Scientist: The target is an ester cyclase from Nitrospirota, possibly one domain of it.

Target sequence: MMEEGSMSTEENANIVREHYSAFNKRDFGYGATLVDPKVRWTNIPFATTYEGPEGYKAFLKMWTTAFSDARIEITNLIASGDWVTVEFTGKGTHQSGPLIGPKGSIPPTGKSIDLSFCEIFKLKNGKISLARLYFDAATMLRQLEKIP

Starting minibinder: SERRRELLRRIRRALRKAERLEETVEDPEDREQVEQLIRAFEALIAFVKTHDFEEDNLAEWVEFLAKMVEALIERNR

Folding the sequences together gives this model.
């Protein structure tokens, strides 16, 4: 029996890969076409949620404003049903703008990050409807030399 | 400079709109979004007043944040 989930699951995985490709290319307009109009994208360590295609673009731009040379590389992707989970590395130099976190902003430090991230996606009708980004903020702050 | 002043005007305009919406918004999730945007605009103002920056990069981020405010206003009309 052909399982419809396996076809939909592979397309879901490809949509998520396209999101990461769009980020690396800074093609936020194309990336915004991959999300549901009511998408909710949560930066878990910062406890912030971005809603809608403009929220999606604002979330991505937050990273590239602080780290204009930011690049990500997928290291693992697991897709099952309507869910996709990705592990990726993110690298960048904090030179180009503020990093705005839960306790205020950090002006450019000149330091680099090389972090492991985990991001969980739910897709609906071929669009990303929910995303949650996880990473170790303490490790990030140590790499930026803001904490011991 | 004129570029710094123009960016500050854009951020302050978006901030004022978010603050007005905060006064009337009832939905808890929308209220949280408005509060986050206010904090972001306040942090951006502080940064722009005191640091050099890549103007196009920061201006684009401000544009996206301002469009989030407009979408929230429309949804709460």
């Amino acid at each position: 029996m052909m399982e419809e989930g396996s076809m939909s699951t592979e397309e879901n995985a490809n949509i998520v890969r396209e999101h990461y490709s769009a980020f690396n290319k800074r093609d936020f307009g194309y990336g915004a076409t991959l999300v549901d109009p009511k998408v909710r994208w949560t930066n878990i360590p910062f406890a912030t949620t971005y809603e809608g295609p403009e929220g999606y673009k604002a979330f991505l731009k937050m990273w590239t404003t602080a780290f204009s040379d930011a690049r990500i590389e997928i290291t693992n992707l697991i897709a099952s049903g309507d869910w996709v989970t990705v592990e990726f590395t993110g690298k960048g130099t904090h030179q180009s703008g503020p990093l705005i976190g839960p306790k205020g902003s950090i002006p450019p430090t000149g330091k680099s990050i090389d972090l492991s991230f985990c991001e969980i996606f739910k897709l609906k009708n071929g669009k990303i409807s929910l995303a949650r980004l996880y990473f170790d903020a303490a490790t990030m702050l140590r790499q930026l030399e803001k904490i011991p | 400079s004129e570029r710094r002043r123009e960016l500050l005007r854009r951020i302050r305009r978006a901030l004022r709109k978010a603050e007005r919406l905060e006064e009337t918004v009832e939905d808890p999730e929308d209220r949280e979004q408005v509060e986050q945007l206010i904090r972001a605009f306040e942090a951006l103002i502080a940064f722009v007043k005191t640091h050099d920056f890549e103007e196009d990069n920061l201006a684009e981020w401000v544009e996206f944040l301002a469009k989030m405010v407009e979408a929230l206003i429309e949804r709460n009309r």

Colleague: The structures and binding effects are all computed rather than measured, so they may be mistaken.

Scientist: What happens with E29G and E54D in the binder?

Colleague: Predicted binding is about the same. Glycine gives up a salt bridge from helix 2 to target R40, while binder loop residue 54 only grazes target S96 with either acid. The starting design remains the incumbent.

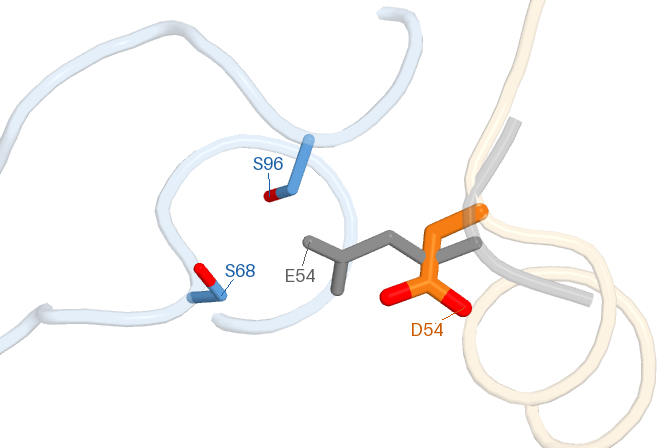
E54D near target S68 and S96, with the old side chain gray, the new one orange and target residues blue. Dashes in these pictures mark polar contacts in a single prediction; the description keeps to bonds found in a majority of the models.

Scientist: How about Q33E with F64L?

Colleague: That pair is expected to hurt, so it is dropped. On helix 2, Q33 donates a hydrogen bond to the backbone of target T49; glutamate loses it and brings a like charge near target E51. On helix 3, leucine keeps phenylalanine's partners, target K57, A58 and K61, but binder W61 stops packing against target A58. Either mutation could be responsible.

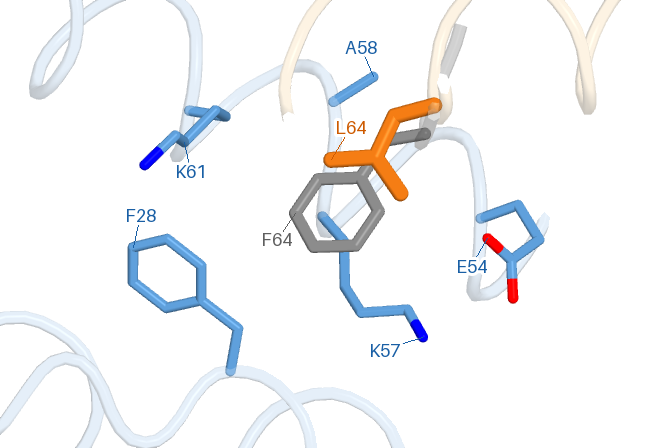
F64L beside target K57, A58 and K61.

Scientist: And L44Y together with L65M?

Colleague: This design is expected to be a far weaker binder. In the incumbent, L44 on helix 2 rests against target I100, and L65 on helix 3 just brushes target A58. The variant cannot be placed reliably. Tyrosine may be too bulky there, though its effect is not isolated.

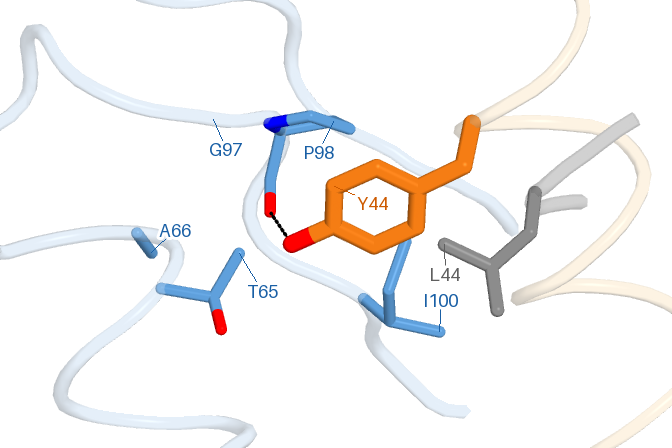
L44Y with target T65, P98 and I100.

Scientist: What does W61L do alone?

Colleague: It is predicted to improve binding and becomes the incumbent. Leucine on helix 3 keeps the packing against target K61, M62 and T65, while giving up tryptophan's contacts with target A58 and I100, including a hydrogen bond to the A58 backbone. Elsewhere, binder A43 now meets target G104, and binder N57 hydrogen-bonds to the backbone of target S96. The smaller hydrophobic side chain may let the helices settle more snugly.

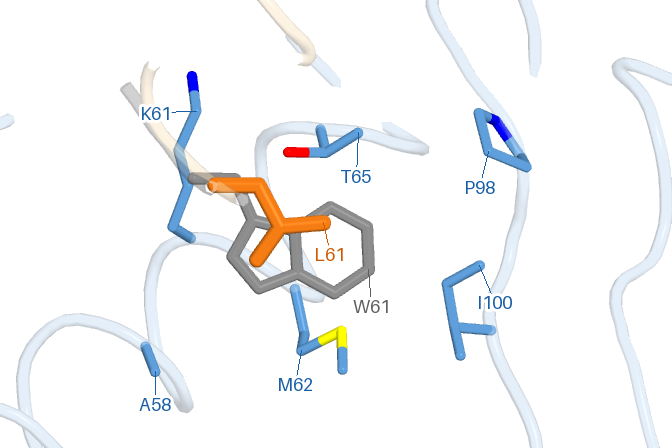
W61L among target A58, K61, M62, T65 and I100.

Scientist: What about reversing a charge with E29K?

Colleague: The score is essentially unmoved, and the incumbent stays. Lysine lies against target R40, replacing a salt bridge with neighboring positive charges. That suggests the bridge contributes little.

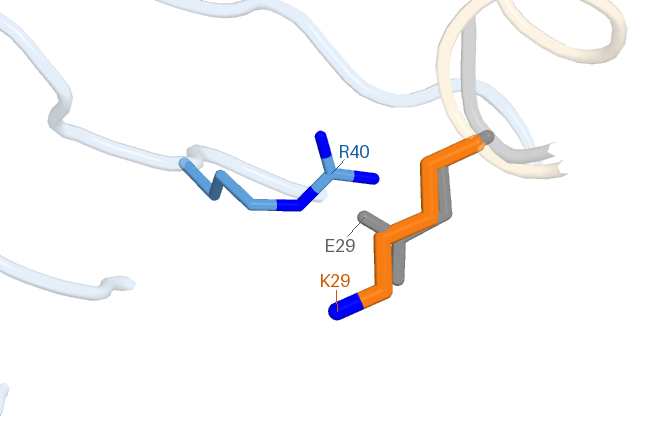
E29K next to target R40.

Scientist: How do F53K and N57S fare together?

Colleague: They are predicted to impair binding severely. N57 on helix 3 hydrogen-bonds to target K61 and the backbones of target T65 and S96. With serine, only a backbone hydrogen bond to target K61 is present, and the binder sits differently. Binder loop residue 53 has no stable target contact either way, so any effect there may come through the binder's own fold.

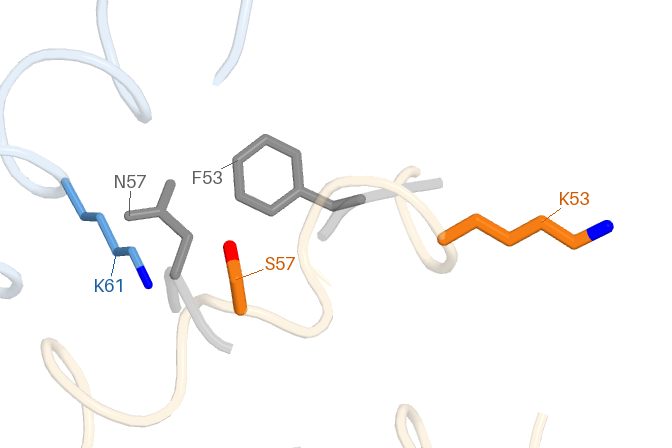
N57S and F53K with target K61, the old binder overlaid on the new pose.

Scientist: And F53H with E60A?

Colleague: That design is far inferior by the score. E60 on helix 3 loses its salt bridge and packing with target K61, and alanine meets target K57 and A58 in an altered pose. Binder H53 makes no lasting target contact. Losing the bridge, the phenylalanine or both could matter.

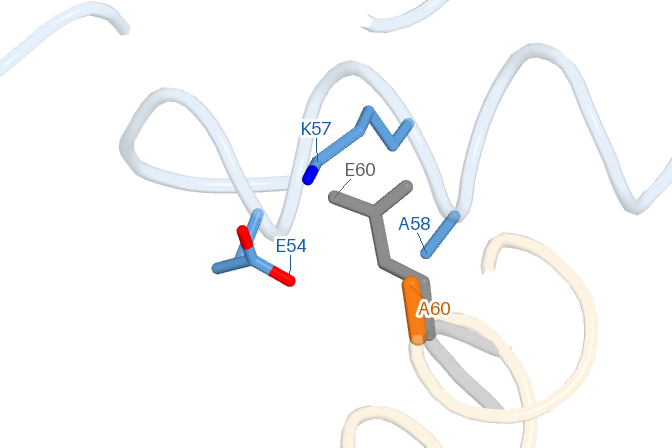
E60A with target E54, K57 and A58, the old binder overlaid on the new pose.

Scientist: What comes of R39K plus L61Y?

Colleague: A weaker binder is expected. On helix 2, lysine loses arginine's hydrogen bond to the backbone of target P102. Tyrosine reaches target A58 and I100, as tryptophan does, but leaves target T65. This fits a preference for leucine over large rings, although the two mutations cannot be separated.

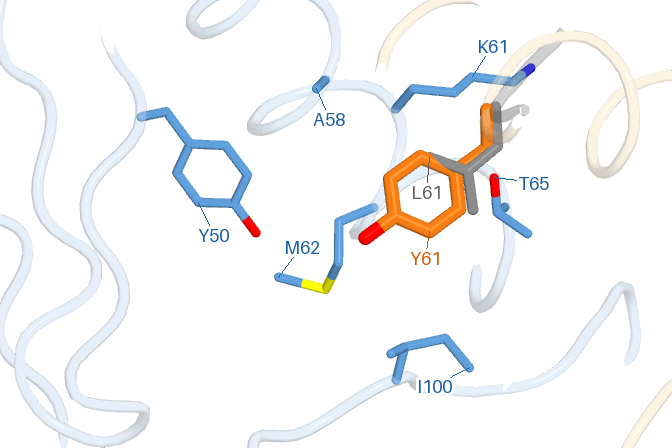
L61Y among target A58, K61, M62, T65 and I100.

Scientist: Does L65F change anything?

Colleague: It is expected to make little difference. Phenylalanine turns a glancing contact with target A58 into real packing, but the added contact brings no clear gain, so leucine stays.

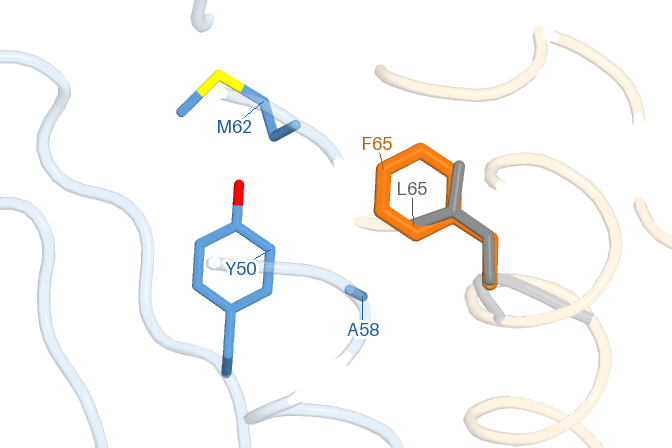
L65F near target Y50, A58 and M62.

Scientist: What about E29N?

Colleague: It is level with the incumbent by the score and is not kept. Neutral asparagine hardly reaches target R40, again suggesting that this salt bridge is dispensable.

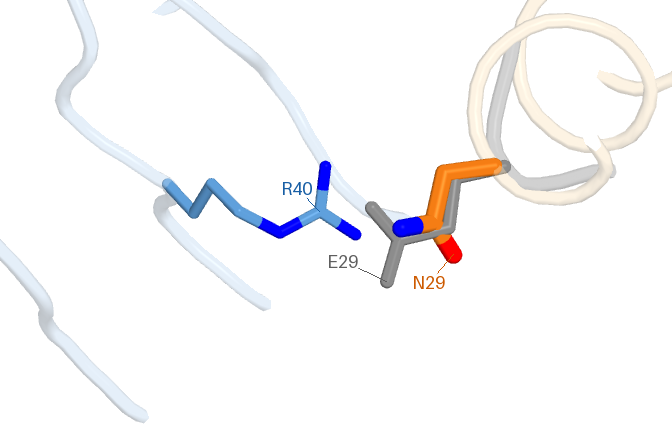
E29N beside target R40.

Scientist: And R39H combined with E60Q?

Colleague: Predicted binding holds steady, and neither is adopted. Histidine lies against target P102 and hydrogen-bonds to the backbones of target G101 and P102. Glutamine still leans on target K61, with a hydrogen bond replacing the salt bridge. A neutral polar partner may therefore suffice, unless histidine is offsetting a loss.

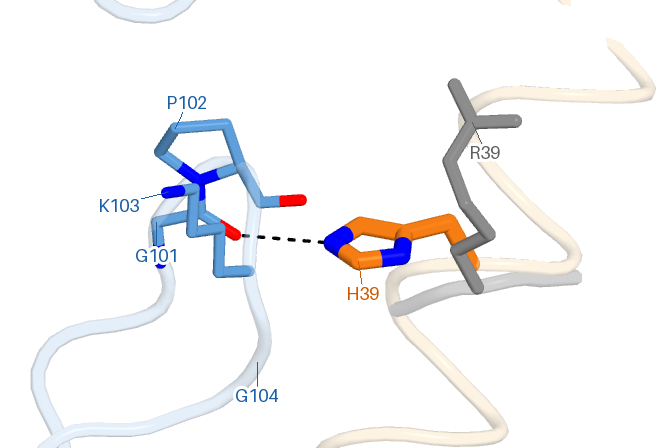
R39H alongside target G101, P102, K103 and G104.

Scientist: How does R75Q do?

Colleague: It is expected neither to help nor to hurt, leaving the incumbent in place. The salt bridge from helix 3 to target E51 dwindles to a faint touch. Water competes well for charged groups, which may explain why the bridge adds so little.

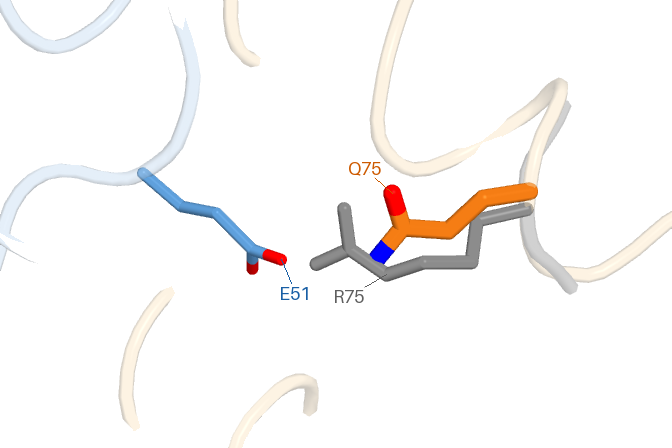
R75Q next to target E51.

Scientist: What happens with A43E and F53L?

Colleague: They are expected to hurt a great deal. The small A43 on helix 2 nestles against target G104, whereas glutamate meets target S105 and P107 with the binder repositioned. A long, charged side chain may not fit the original site. However, binder F53 is also replaced again, and although residue 53 still has no steady hold on the target, it may share the blame.

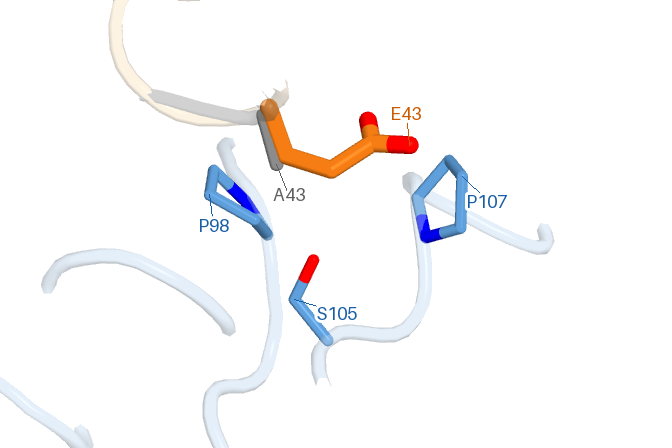
A43E with target P98, S105 and P107, the old binder overlaid on the new pose.

Scientist: And A40M with E54D?

Colleague: This design is superior by the score, and both mutations join W61L in the incumbent. A40 on helix 2 scarcely reaches target I100, while methionine extends to target T48, Y50 and M62. Its flexible, nonpolar chain plausibly fills space that alanine leaves empty. Binder D54 only skims target S96 and appears in an earlier neutral pair, so methionine is the likelier contributor, though it is not tested alone.

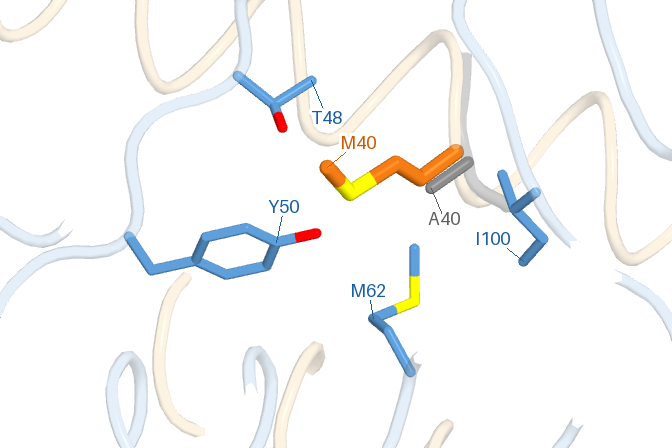
A40M among target T48, Y50, M62 and I100.

Scientist: What does L44P do?

Colleague: It is predicted to impair binding drastically. Leucine packs against target I100, and with proline no dependable bound arrangement emerges. Proline lacks the backbone hydrogen that a helix needs, so it may distort helix 2 as well as remove that packing.

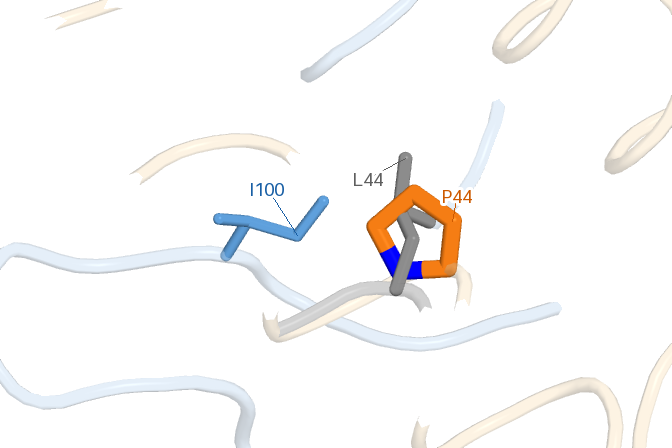
L44P near target I100, the variant overlaid on the earlier design's pose.

Scientist: How about F47H?

Colleague: A much weaker binder is expected. F47 on helix 2 lies against target P98, P107 and P108, and proline rings pair well with aromatic faces. Histidine is smaller and more polar, so it probably suits this patch poorly, but the variant's placement is too uncertain to show new contacts.

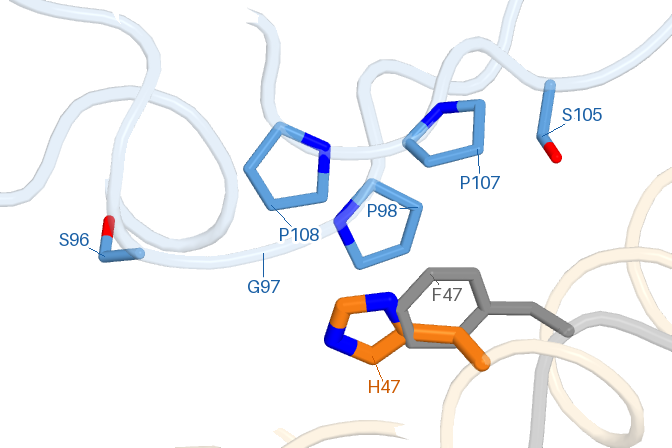
F47H beside target P98, P107 and P108.

Scientist: And F47W with L61E?

Colleague: By the score, that design is far inferior, and it has no trustworthy pose. Tryptophan could crowd the target prolines, while glutamate puts a charge where leucine packs against target K61, M62 and T65. Either might be enough.

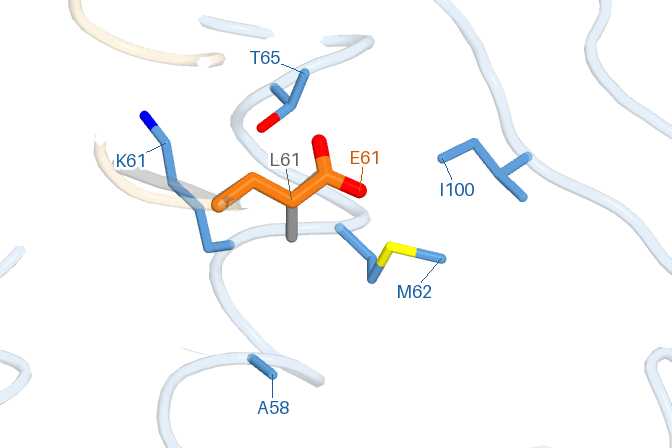
L61E with target K61, M62 and T65, the variant overlaid on the earlier design's pose.

Scientist: What about E29R and N57E?

Colleague: The pair is predicted to impair binding. Arginine replaces the salt bridge to target R40 with like-charge contact, much as lysine does without penalty. Glutamate gains a salt bridge to target K61 but loses asparagine's hydrogen bonds to the target T65 and S96 backbones. Since it cannot donate such bonds, N57E is the stronger suspect.

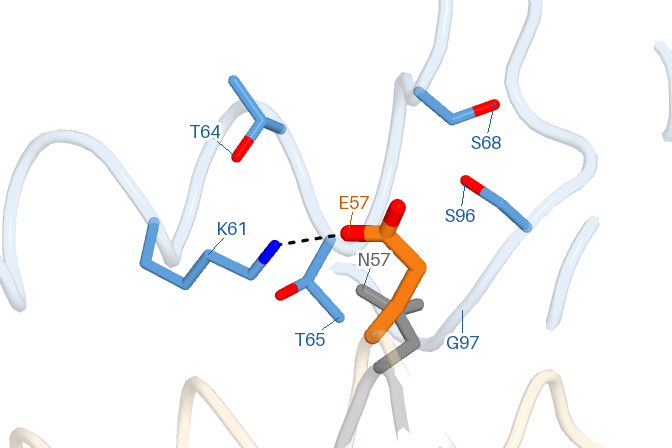
N57E among target K61, T65 and S96.

Scientist: How do F47Y and F64M fare?

Colleague: Binding is predicted to stay about the same, so the incumbent stands. Tyrosine preserves the ring contacts with target P98, P107 and P108. Methionine keeps the packing against target K57, A58 and K61 and also reaches target F28. Both seem to conserve the chemistry these sites need.

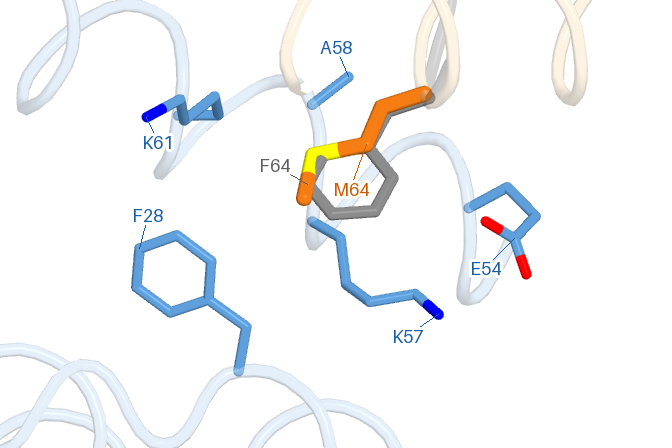
F64M with target F28, K57, A58 and K61.

Scientist: Which design is best overall?

Colleague: The one carrying A40M, E54D and W61L. It is expected to be a far stronger binder than the start, and its interface is modelled with confidence.

Final sequence: SERRRELLRRIRRALRKAERLEETVEDPEDREQVEQLIRMFEALIAFVKTHDFDEDNLAELVEFLAKMVEALIERNR

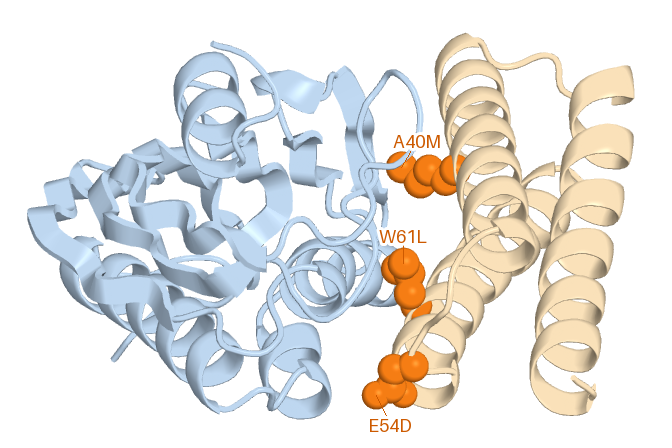
The whole final complex, with the target pale blue, the binder pale orange and the side chains changed by A40M, E54D and W61L as orange spheres.

Scientist: So what does this target want from a binder?

Colleague: The predictions favor well-fitted nonpolar packing from helices 2 and 3. That means a six-membered aromatic ring at binder position 47 against the target's prolines, leucine at 44 against target I100, and leucine at 61 against target K61, M62 and T65. Paired mutations also point, less firmly, to methionine at binder position 40, a small residue at 43, and phenylalanine or methionine at 64.

Around that core, they favor asparagine at binder position 57 for hydrogen bonds to the target backbone, and glutamate or glutamine at 60 facing target K61. The salt bridges from binder positions 29 and 75 appear optional.

The predictions argue against proline at binder position 44, histidine at 47 and tryptophan at 61, and more tentatively against tyrosine at 44 or 61 and acids at 33, 43, 57 or 61. Keeping binder F53 also looks prudent: it has no steady target contact, yet every pair that replaces it shifts the pose and is expected to bind far more weakly.